# An antibody Fv against a Novosphingobium spike base protein

The target was a spike base protein of the RCAP_Rcc01079 family from Novosphingobium, or possibly one domain of it. The binder was an antibody Fv, with VH and VL each numbered sequentially.

Target sequence: MSDPFETQSDAAFAPSRAPYAIVPNDTEQLALVPKGIYVGTGGDIVLRGIDGTTDVIYRNLPDASFVAVRALYVRATGTTAADLVGEA

Starting design: VH: EVQLVESGAEVKKPGASVKVSCKASGYDFTRFFMHWVRQAPGQRLEWMGWIQPKSGETKYSQKFQDRVTITRDTSASTAYMELSSLRSEDTAIYYCARLVAGFEVSEDDAEDFNDDYWGQGTLVTVSS VL: QSALTQPASVSGSPGQSITISCTGTSSDVEDLGYVSWFQQHPGKAPKLMLYDASKRPSGVSSRFSGSKSGNTASLTISGLQAEDEADYYCSSDTKDYLYVFGGGTKLTVL

A model of the two together, with the target as the first chain:
């Protein structure tokens, strides 16, 4: 197996190399800061970005959508979207 | 307008169980944790537990964990608290409450996130 | 016993300022987490006065202020008025995702 992009820089706009399931939580940070969030089941997401001092609400996200945000937290309170994947 | 309406007062005998309901309106019931808090006459507030209505996950105070069960019916926007093996010391007002979460939201709707809402309280009297 | 310690009572005269303390006392509370303060008048449900230690919900007077340092939070009420006479409770989350109330403080306005 070879990875033809092994020597490329891993930038925020580059494809995800280590996607992981996001379990919304009011108090624990995400295990990794993702490049963005895949939203399997649509709804709202309450999150805090890496430079945020407060949380923001992404409302009415469609099924199978993508939010281009580098989030520190994805909150359980207020979040109705589901099947969330952090694209890290 | 957010409202939490609890079921009516109950009189129970020692050893029985009681189940108090809390119907939520004016918001998406699945978005916010629901807490149960009791207060015996002349006594302090005691936290009993919470439920996350979307998942059904619960946490209970160590004092009550062996006797309390918190449930919900998302289709009815209703939370329930059941306390078993009642004693006279369980005579109290039982509140449901939507309490402020551990973060601040910065949008125009932040007022609804950054405030609490309490039910009117349900008096449960346990007497022999 | 509560994991949060408050004085049992405090008193002040109209126009004065008073401060109510809230201190973690359990090994389960290493530092205070997200602190809220509630006011409760007799026969009524509690009302949120401060969240995140110092922030006021809409409609709460600026006479209510708060702070937190390490394991102690404080509620200060300035310009005391007769209607401030009530019980006051602090609360905090814990590291085990539990919730706890302080024992409460009875404020008397003389």
């Amino acid at each position: 197996m070879s990875d033809p992009f092994e020597t490329q820089s891993d930038a925020a706009f580059a494809p995800s190399r280590a996607p992981y399931a996001i379990v919304p939580n009011d108090t624990e940070q995400l295990a990794l800061v993702p490049k963005g969030i895949y939203v399997g089941t649509g709804g709202d997401i309450v999150l805090r970005g890496i430079d945020g001092t407060t949380d923001v609400i992404y409302r009415n996200l469609p099924d199978a959508s993508f939010v281009a945000v580098r989030a520190l937290y994805v909150r359980a309170t207020g979040t109705t979207a589901a099947d969330l994947v952090g694209e890290a | 307008e957010v409202q939490l309406v609890e079921s009516g007062a109950e009189v129970k005998k020692p050893g029985a169980s009681v189940k108090v309901s809390c119907k939520a309106s004016g918001y998406d019931f699945t978005r916010f944790f629901m807490h149960w808090v009791r207060q015996a006459p002349g006594q302090r507030l005691e936290w009993m537990g919470w439920i996350q209505p979307k998942s059904g996950e619960t946490k209970y105070s160590q004092k009550f964990q062996d006797r309390v069960t918190i449930t919900r019916d998302t289709s009815a926007s209703t939370a329930y608290m059941e306390l078993s093996s009642l004693r006279s010391e369980d005579t109290a007002i039982y509140y449901c409450a939507r309490l402020v979460a551990g973060f601040e939201v910065s949008e125009d709707d932040a007022e609804d996130f950054n405030d609490d809402y309490w039910g009117q309280g349900t008096l449960v009297t346990v007497s022999s | 016993q509560s994991a949060l310690t408050q004085p049992a009572s405090v008193s002040g005269s109209p126009g004065q300022s008073i401060t109510i303390s809230c201190t973690g006392t359990s090994s389960d509370v290493e530092d205070l987490g997200y602190v809220s303060w509630f006011q409760q008048h007799p026969g009524k449900a509690p009302k949120l006065m401060l969240y995140d230690a110092s922030k006021r919900p809409s409609g709460v007077s600026s006479r209510f202020s708060g702070s937190k340092s390490g394991n102690t939070a404080s509620l200060t009420i300035s310009g005391l008025q007769a209607e401030d006479e009530a019980d006051y409770y602090c609360s905090s989350d814990t590291k085990d995702y539990l919730y706890v109330f302080g024992g409460g403080t009875k404020l008397t306005v003389l």

The site on the target combined strand residues V46, R48, V56 and I57 with loop residues N25–E28, D44, T53–D55, R59 and R75–T80. All structures and binding effects described here came from computation, not measurement. Each variant was built on the current lead, the best design up to that point, and compared with it.

## The heavy-chain loops and CDR-L1

The first variant was VH F33I + F103V + S106T. F33 lay against target A76, F103 against target D26, V46, D55, R75 and T77, and S106 hydrogen-bonded to target T54 and the D55 backbone. The predicted affinity trailed that of the starting design by a wide margin. No reliable bound structure emerged, and the replacements were dropped. Exchanging aromatic rings for smaller branched side chains may have cost packing, but no single replacement could be blamed.

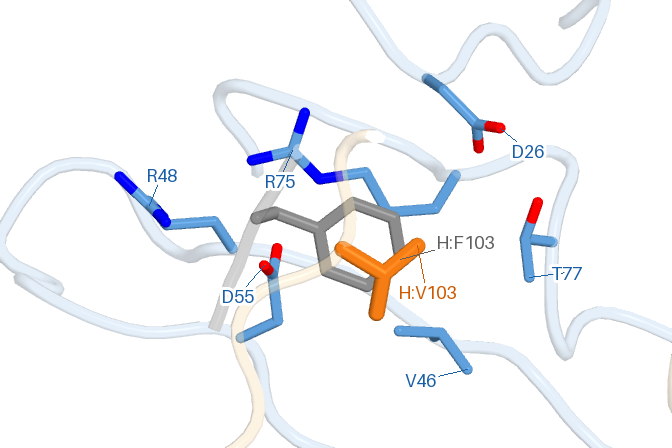
VH F103V near target D26, V46, D55, R75 and T77, with the old side chain gray, the new one orange and target residues blue. Dashes in these pictures mark polar contacts in a single prediction; the text goes by what most predictions agree on, which may be fewer bonds.

VH R31K was paired with VL Y34F. R31 formed a salt bridge with target D44, hydrogen-bonded to the G78 backbone and touched T80, but sat near the like charge of target R59. Y34 had no steady contact. Predicted affinity improved, and this became the current lead. K31 kept the salt bridge, the main-chain bond to G78 and the packing, while arginine's additional bond to G78 and the close approach to R59 disappeared. F34 remained off the target, and VH K54 stopped packing against target T80. Reduced repulsion may have helped, though neither replacement was tested alone.

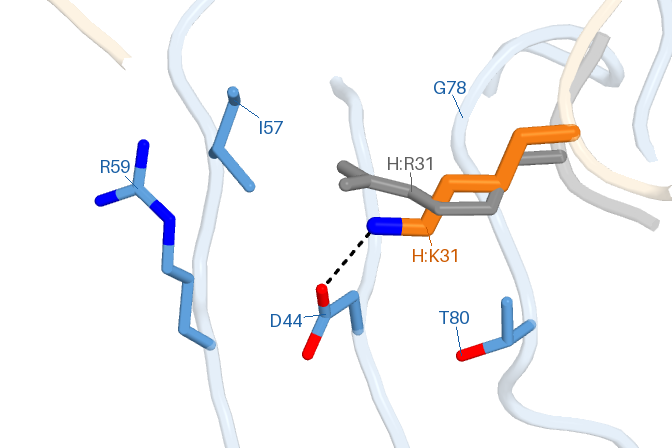
VH R31K beside target D44, R59, G78 and T80.

## CDR-H3 and its neighbors in CDR-H1

VH E104H altered a residue that rested on target T54 and shared a main-chain hydrogen bond with target D55. With it, the binder was expected to underperform the current lead badly. Its position on the target became uncertain. Histidine can make the same backbone bond, so the ring's shape or the lost negative charge was the likelier problem.

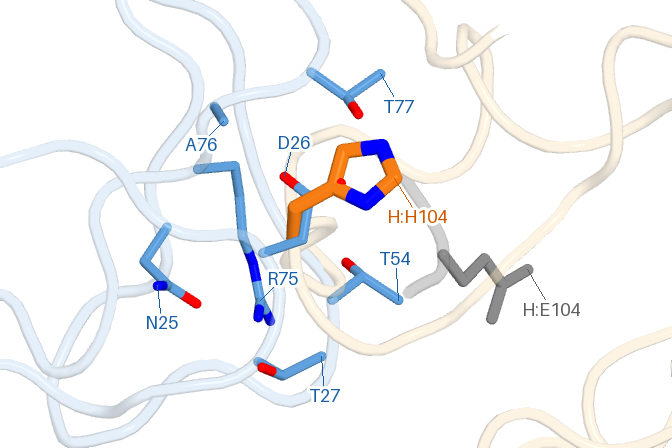
VH E104H overlaid on the lead's pose, with target D26, T27, T54 and R75.

In VH K31N + F103V, the lysine that bridged to target D44 changed together with the ring that lay between target D26, V46, D55, R75 and T77. The computed affinity fell far below the current lead's. The complex could not be modelled dependably. Asparagine cannot form a salt bridge and valine covers much less surface than phenylalanine, so either could have been responsible.

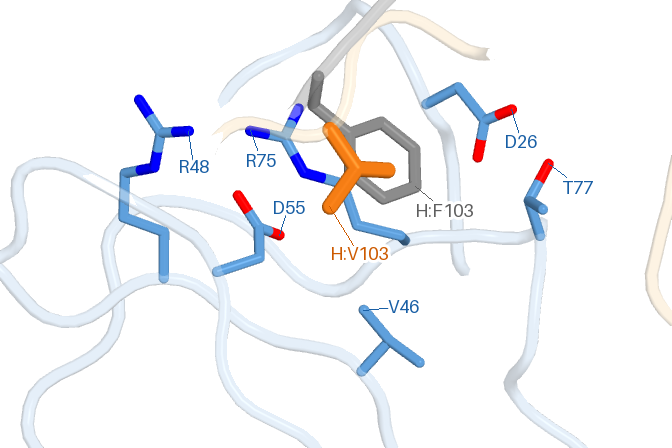
VH F103V overlaid on the lead's pose, among target D26, V46, D55, R75 and T77.

VH E107V replaced a CDR-H3 glutamate with no steady target contact. Predicted affinity was greatly diminished versus the current lead. No trustworthy binding mode remained, which the contacts did not explain. A hydrophobic, β-branched residue may have disturbed the loop's shape.

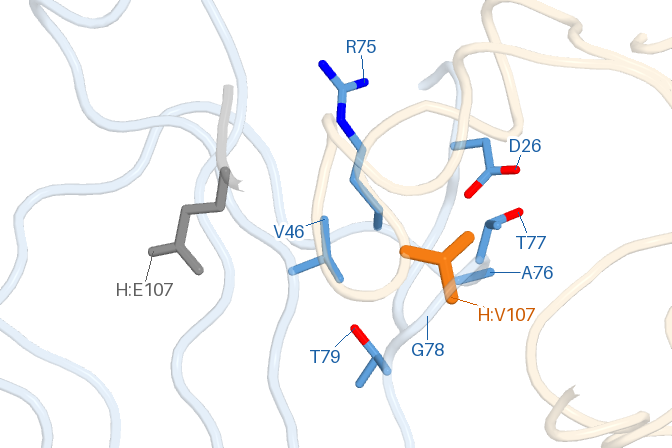
VH E107V overlaid on the lead's pose, with target D26, V46 and R75–T79.

VH D108L + D109E + F113L changed the later part of CDR-H3. D108 made no steady contact. D109, which had bridged to target R59 at the start, now touched target I57, and F113 covered target V46, I57, T77 and G78. The variant was predicted to bind far more weakly than the current lead. Its docking was unresolved. Leucine may have filled the largely nonpolar patch less well than phenylalanine, but the aspartate replacements could also have mattered.

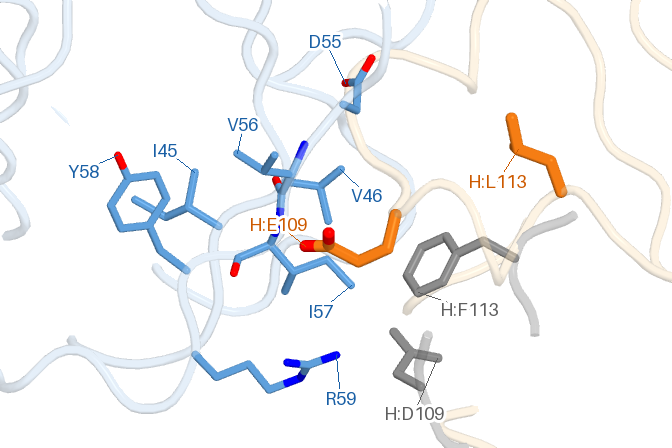
VH F113L and D109E overlaid on the lead's pose, near target V46, I57 and R59.

VH F32L removed a CDR-H1 ring that leaned on target T77. The modelled affinity trailed the current lead's by a large margin. The Fv had no well-defined placement. Since leucine is also hydrophobic, the flat ring's shape probably mattered, either against T77 or in supporting the loop.

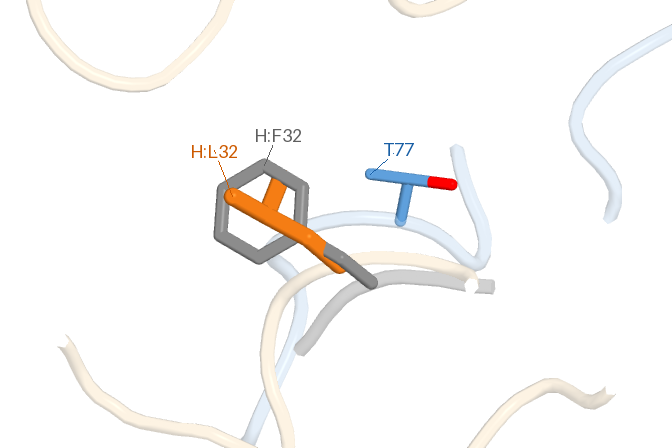
VH F32L next to target T77.

VH D109G took away the side chain touching target I57. Predicted affinity dropped sharply from the current lead. The model gave no dependable complex. Glycine removes both charge and contact surface, and it may also have left CDR-H3 too flexible.

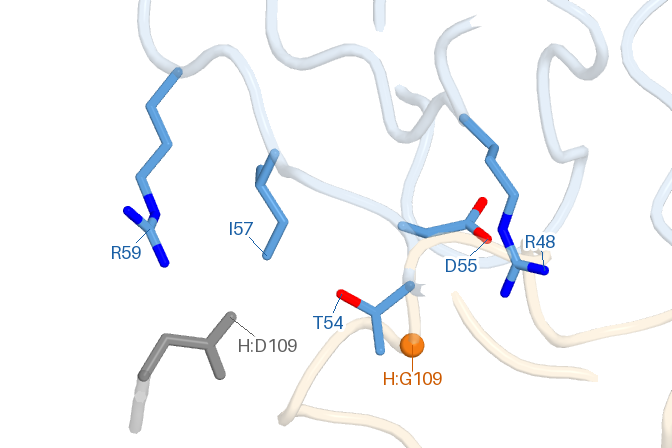
VH D109G overlaid on the lead's pose, near target D55, I57 and R59.

VH A101L enlarged a small residue that sat against target T77. This binder was expected to underperform the current lead. L101 still touched T77, but VH F103 lost target V46 and VH V105 lost target I57. The extra bulk apparently nudged the loop off the hydrophobic strand residues without gaining a new partner.

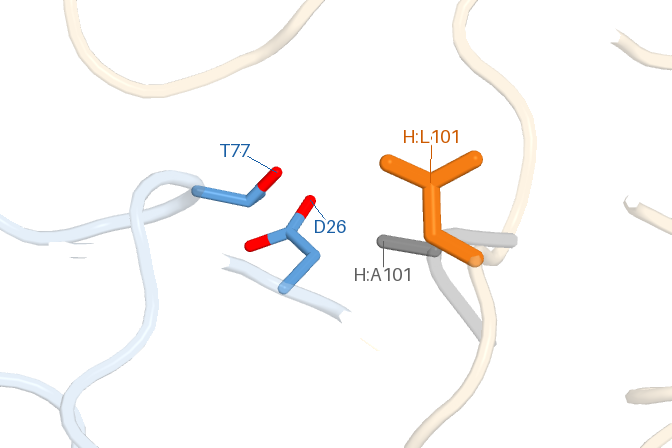
VH A101L with target D26 and T77.

VH F103M + S106R + D108A combined changes to the broadly contacting F103 ring, to S106, by then bonded to target D55 only through its main chain, and to the noncontacting D108. The computed affinity was far below the current lead's. No credible bound arrangement was found. Losing the ring and making an acidic loop more positive were both possible causes.

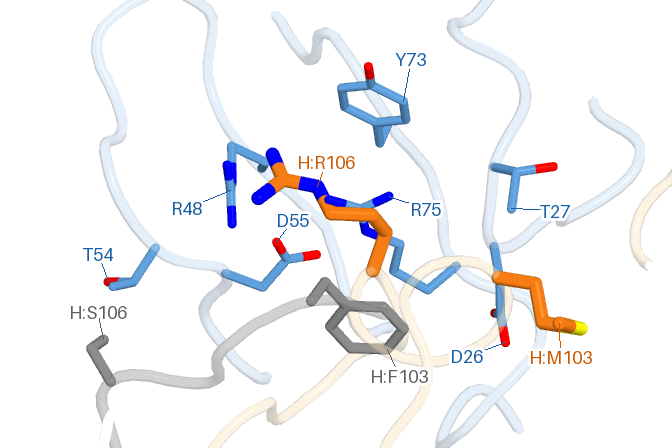
VH F103M and S106R overlaid on the lead's pose, near target D26, R48, T54, D55 and R75.

VH D109P put proline at the position touching target I57. Predicted affinity was again much diminished. The binding geometry was left in doubt. Glycine loosens a backbone and proline restricts it, so their shared outcome suggested that the loop depended on aspartate's side chain or on the conformation it allowed.

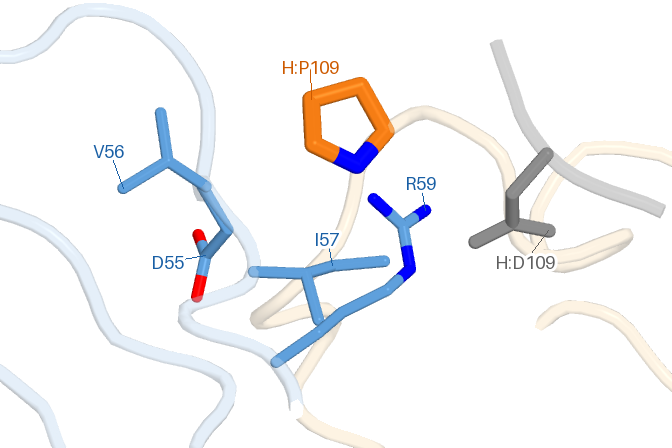
VH D109P overlaid on the lead's pose, near target D55, V56, I57 and R59.

## The rim along target R75–T80

In VH K54T + F103V + E104W, K54 of CDR-H2 had hydrogen-bonded to the backbone of target T80. F103 had lain against target R75, T77 and their neighbors, and E104 against target T54 and D55. The variant was expected to fall well short of the current lead. It could not be placed with confidence. Threonine may have been too short to reach T80, and tryptophan, like histidine earlier, put a ring in place of an acid, but the effects could not be separated.

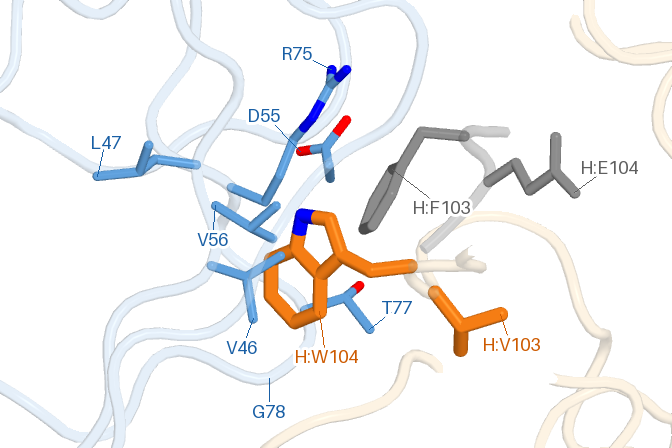
VH F103V and E104W overlaid on the lead's pose, near target V46, D55, R75 and T77.

VH F32Y added a hydroxyl to the ring resting on target T77. Its predicted affinity trailed the current lead's by a long way. The model did not settle on a reliable complex. Together with F32L, this suggested a closely fitted position where neither aromaticity nor hydrophobicity alone sufficed.

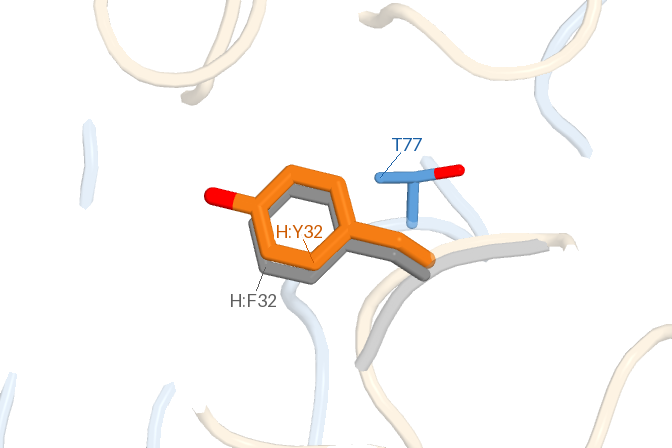
VH F32Y overlaid on the lead's pose, beside target T77.

VH K31L + F32S changed both the partner of target D44, G78 and T80 and the ring on target T77. Computed affinity was greatly reduced versus the current lead. No convincing interface remained. Leucine cannot pair with D44 and serine offers little packing surface, so both may have contributed.

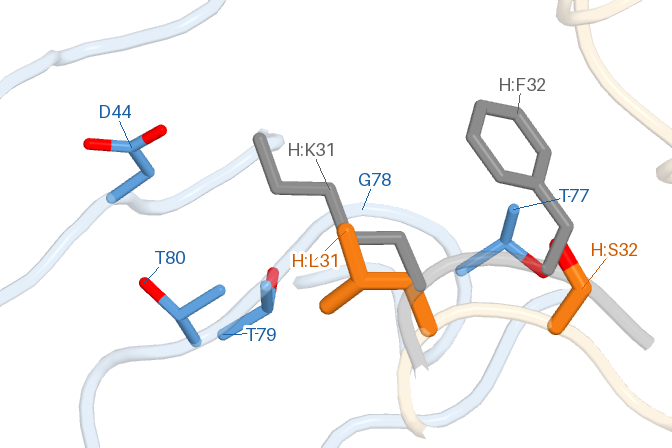
VH K31L and F32S with target D44 and T77–T80.

VH K54R came with VL D31E + G33I. K54 hydrogen-bonded to the target T80 backbone, while neither VL residue had a steady contact. The binder was predicted to outbind the current lead and took its place. R54 lay against T80 instead of making that bond, and VL E31 and I33 still made no steady contact. VL Y97, which had touched target T27 and E28, gave up its packing and hydrogen bond with E28 and gained D26. Arginine's broader surface or a reshaped CDR-L1 may have helped, but the credit could not be assigned.

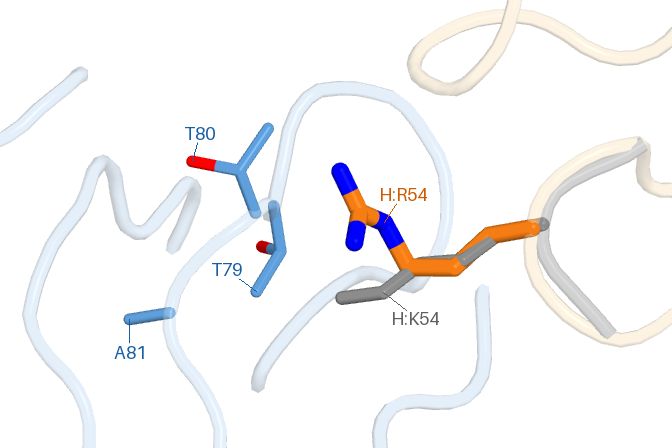
VH K54R beside target T79, T80 and A81.

## Around target N25–T27 and the F103 ring

VH F103M, on its own, replaced the ring contacting target D26, V46, D55, R75 and T77. The predicted affinity fell far short of the current lead's. The bound orientation became unreliable. Methionine is hydrophobic and of similar size, so the site probably needed a flat, rigid ring, which can lie across polar side chains as well as nonpolar ones.

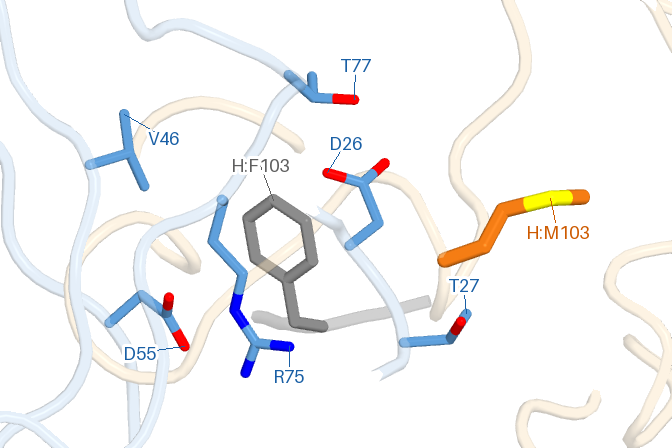
VH F103M overlaid on the lead's pose, among target D26, V46, D55, R75 and T77.

VH F33Q put a polar amide in place of the ring touching target A76. Predicted affinity improved, and the variant became the current lead. Q33 had no steady target contact. However, VL F34 now reached target T27, and VL Y97 traded its packing on target D26 and T27 for a hydrogen bond to target N25. Removing the ring may have let the Fv settle with VL better placed against this loop.

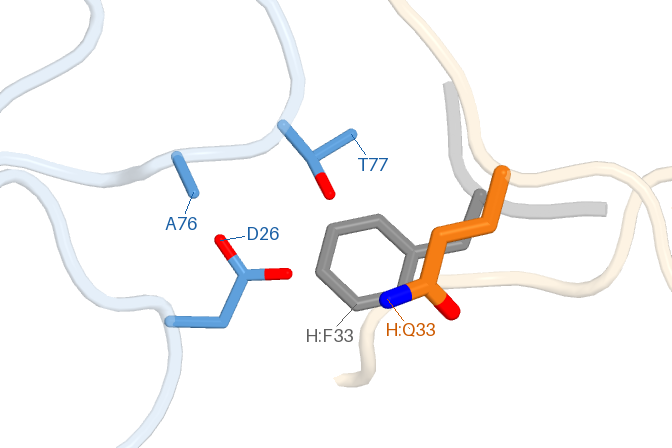
VH F33Q with target D26, A76 and T77.

VH K31R + F103V restored the starting arginine and shrank the CDR-H3 ring. In the current lead, K31 bridged to target D44, contacted G78 and T80 and was again near R59, while F103 lay on target D26, D55, R75 and T77. The binder was expected to underperform that lead by a wide margin.

R31 kept the salt bridge and regained its extra bond to the G78 backbone, still close to R59. V103 only grazed target V46 and D55. VH F32 and A101 lost target T77, and VH R54 lost target T80. New contacts from VH Q33, W50 and Q52, to target D26, T27 and A76 respectively, did not compensate. Loss of the ring was the likelier cause, given the F103M result, although valine was never tested alone.

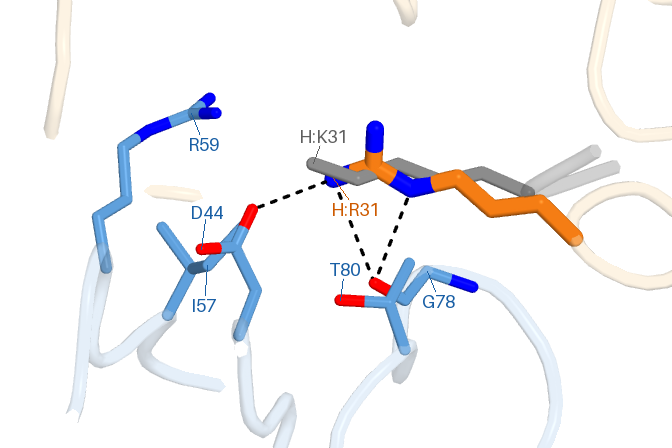
VH K31R beside target D44, R59, G78 and T80.

## The assembled interface

The best design overall carried VH R31K + F33Q + K54R and VL D31E + G33I + Y34F. It was predicted to bind far better than the starting design, with a confidently modelled interface.

Final design: VH: EVQLVESGAEVKKPGASVKVSCKASGYDFTKFQMHWVRQAPGQRLEWMGWIQPRSGETKYSQKFQDRVTITRDTSASTAYMELSSLRSEDTAIYYCARLVAGFEVSEDDAEDFNDDYWGQGTLVTVSS VL: QSALTQPASVSGSPGQSITISCTGTSSDVEELIFVSWFQQHPGKAPKLMLYDASKRPSGVSSRFSGSKSGNTASLTISGLQAEDEADYYCSSDTKDYLYVFGGGTKLTVL

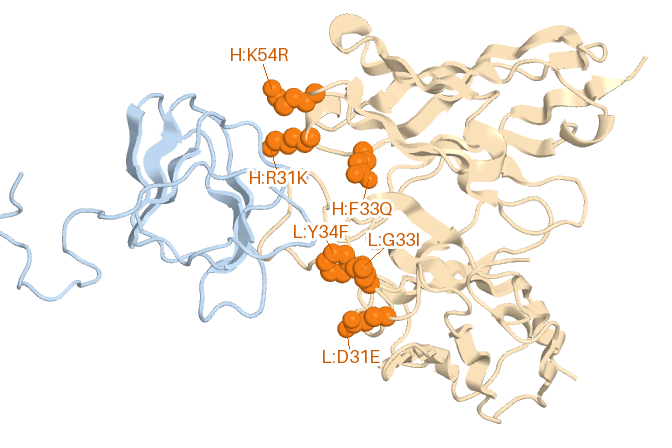
The final complex, with the target pale blue, the binder pale orange and side chains that differ from the start shown as orange spheres.

## What the target wanted from a binder

The predictions favored an intact CDR-H3. VH F103 supplied a flat ring against target D26, D55, R75 and T77, and VH F113 and V105 gave hydrophobic cover to target I57, with F113 also reaching V46. VH E104 and S106 bound target D55 through the main chain. Against target T77, the preferred residues were phenylalanine at VH 32 and a small alanine at VH 101.

At the rim, the predictions favored a positive charge at VH 31 facing target D44, with lysine in the best design, and a long basic side chain at VH 54 beside target T80. Glutamine was preferred to phenylalanine at VH 33. VL I33 and F34 ended up against target T27, and VL Y97 bonded to target N25, though their individual contributions were not established.

The changes to avoid, by these predictions, were removing the F103 ring, making even conservative replacements at VH F32, adding bulk at VH 101 and disturbing the CDR-H3 acids E104, E107 and D109. E107 and D109 had no steady target contact in the final design, a reminder that a residue without contacts was not necessarily free to change.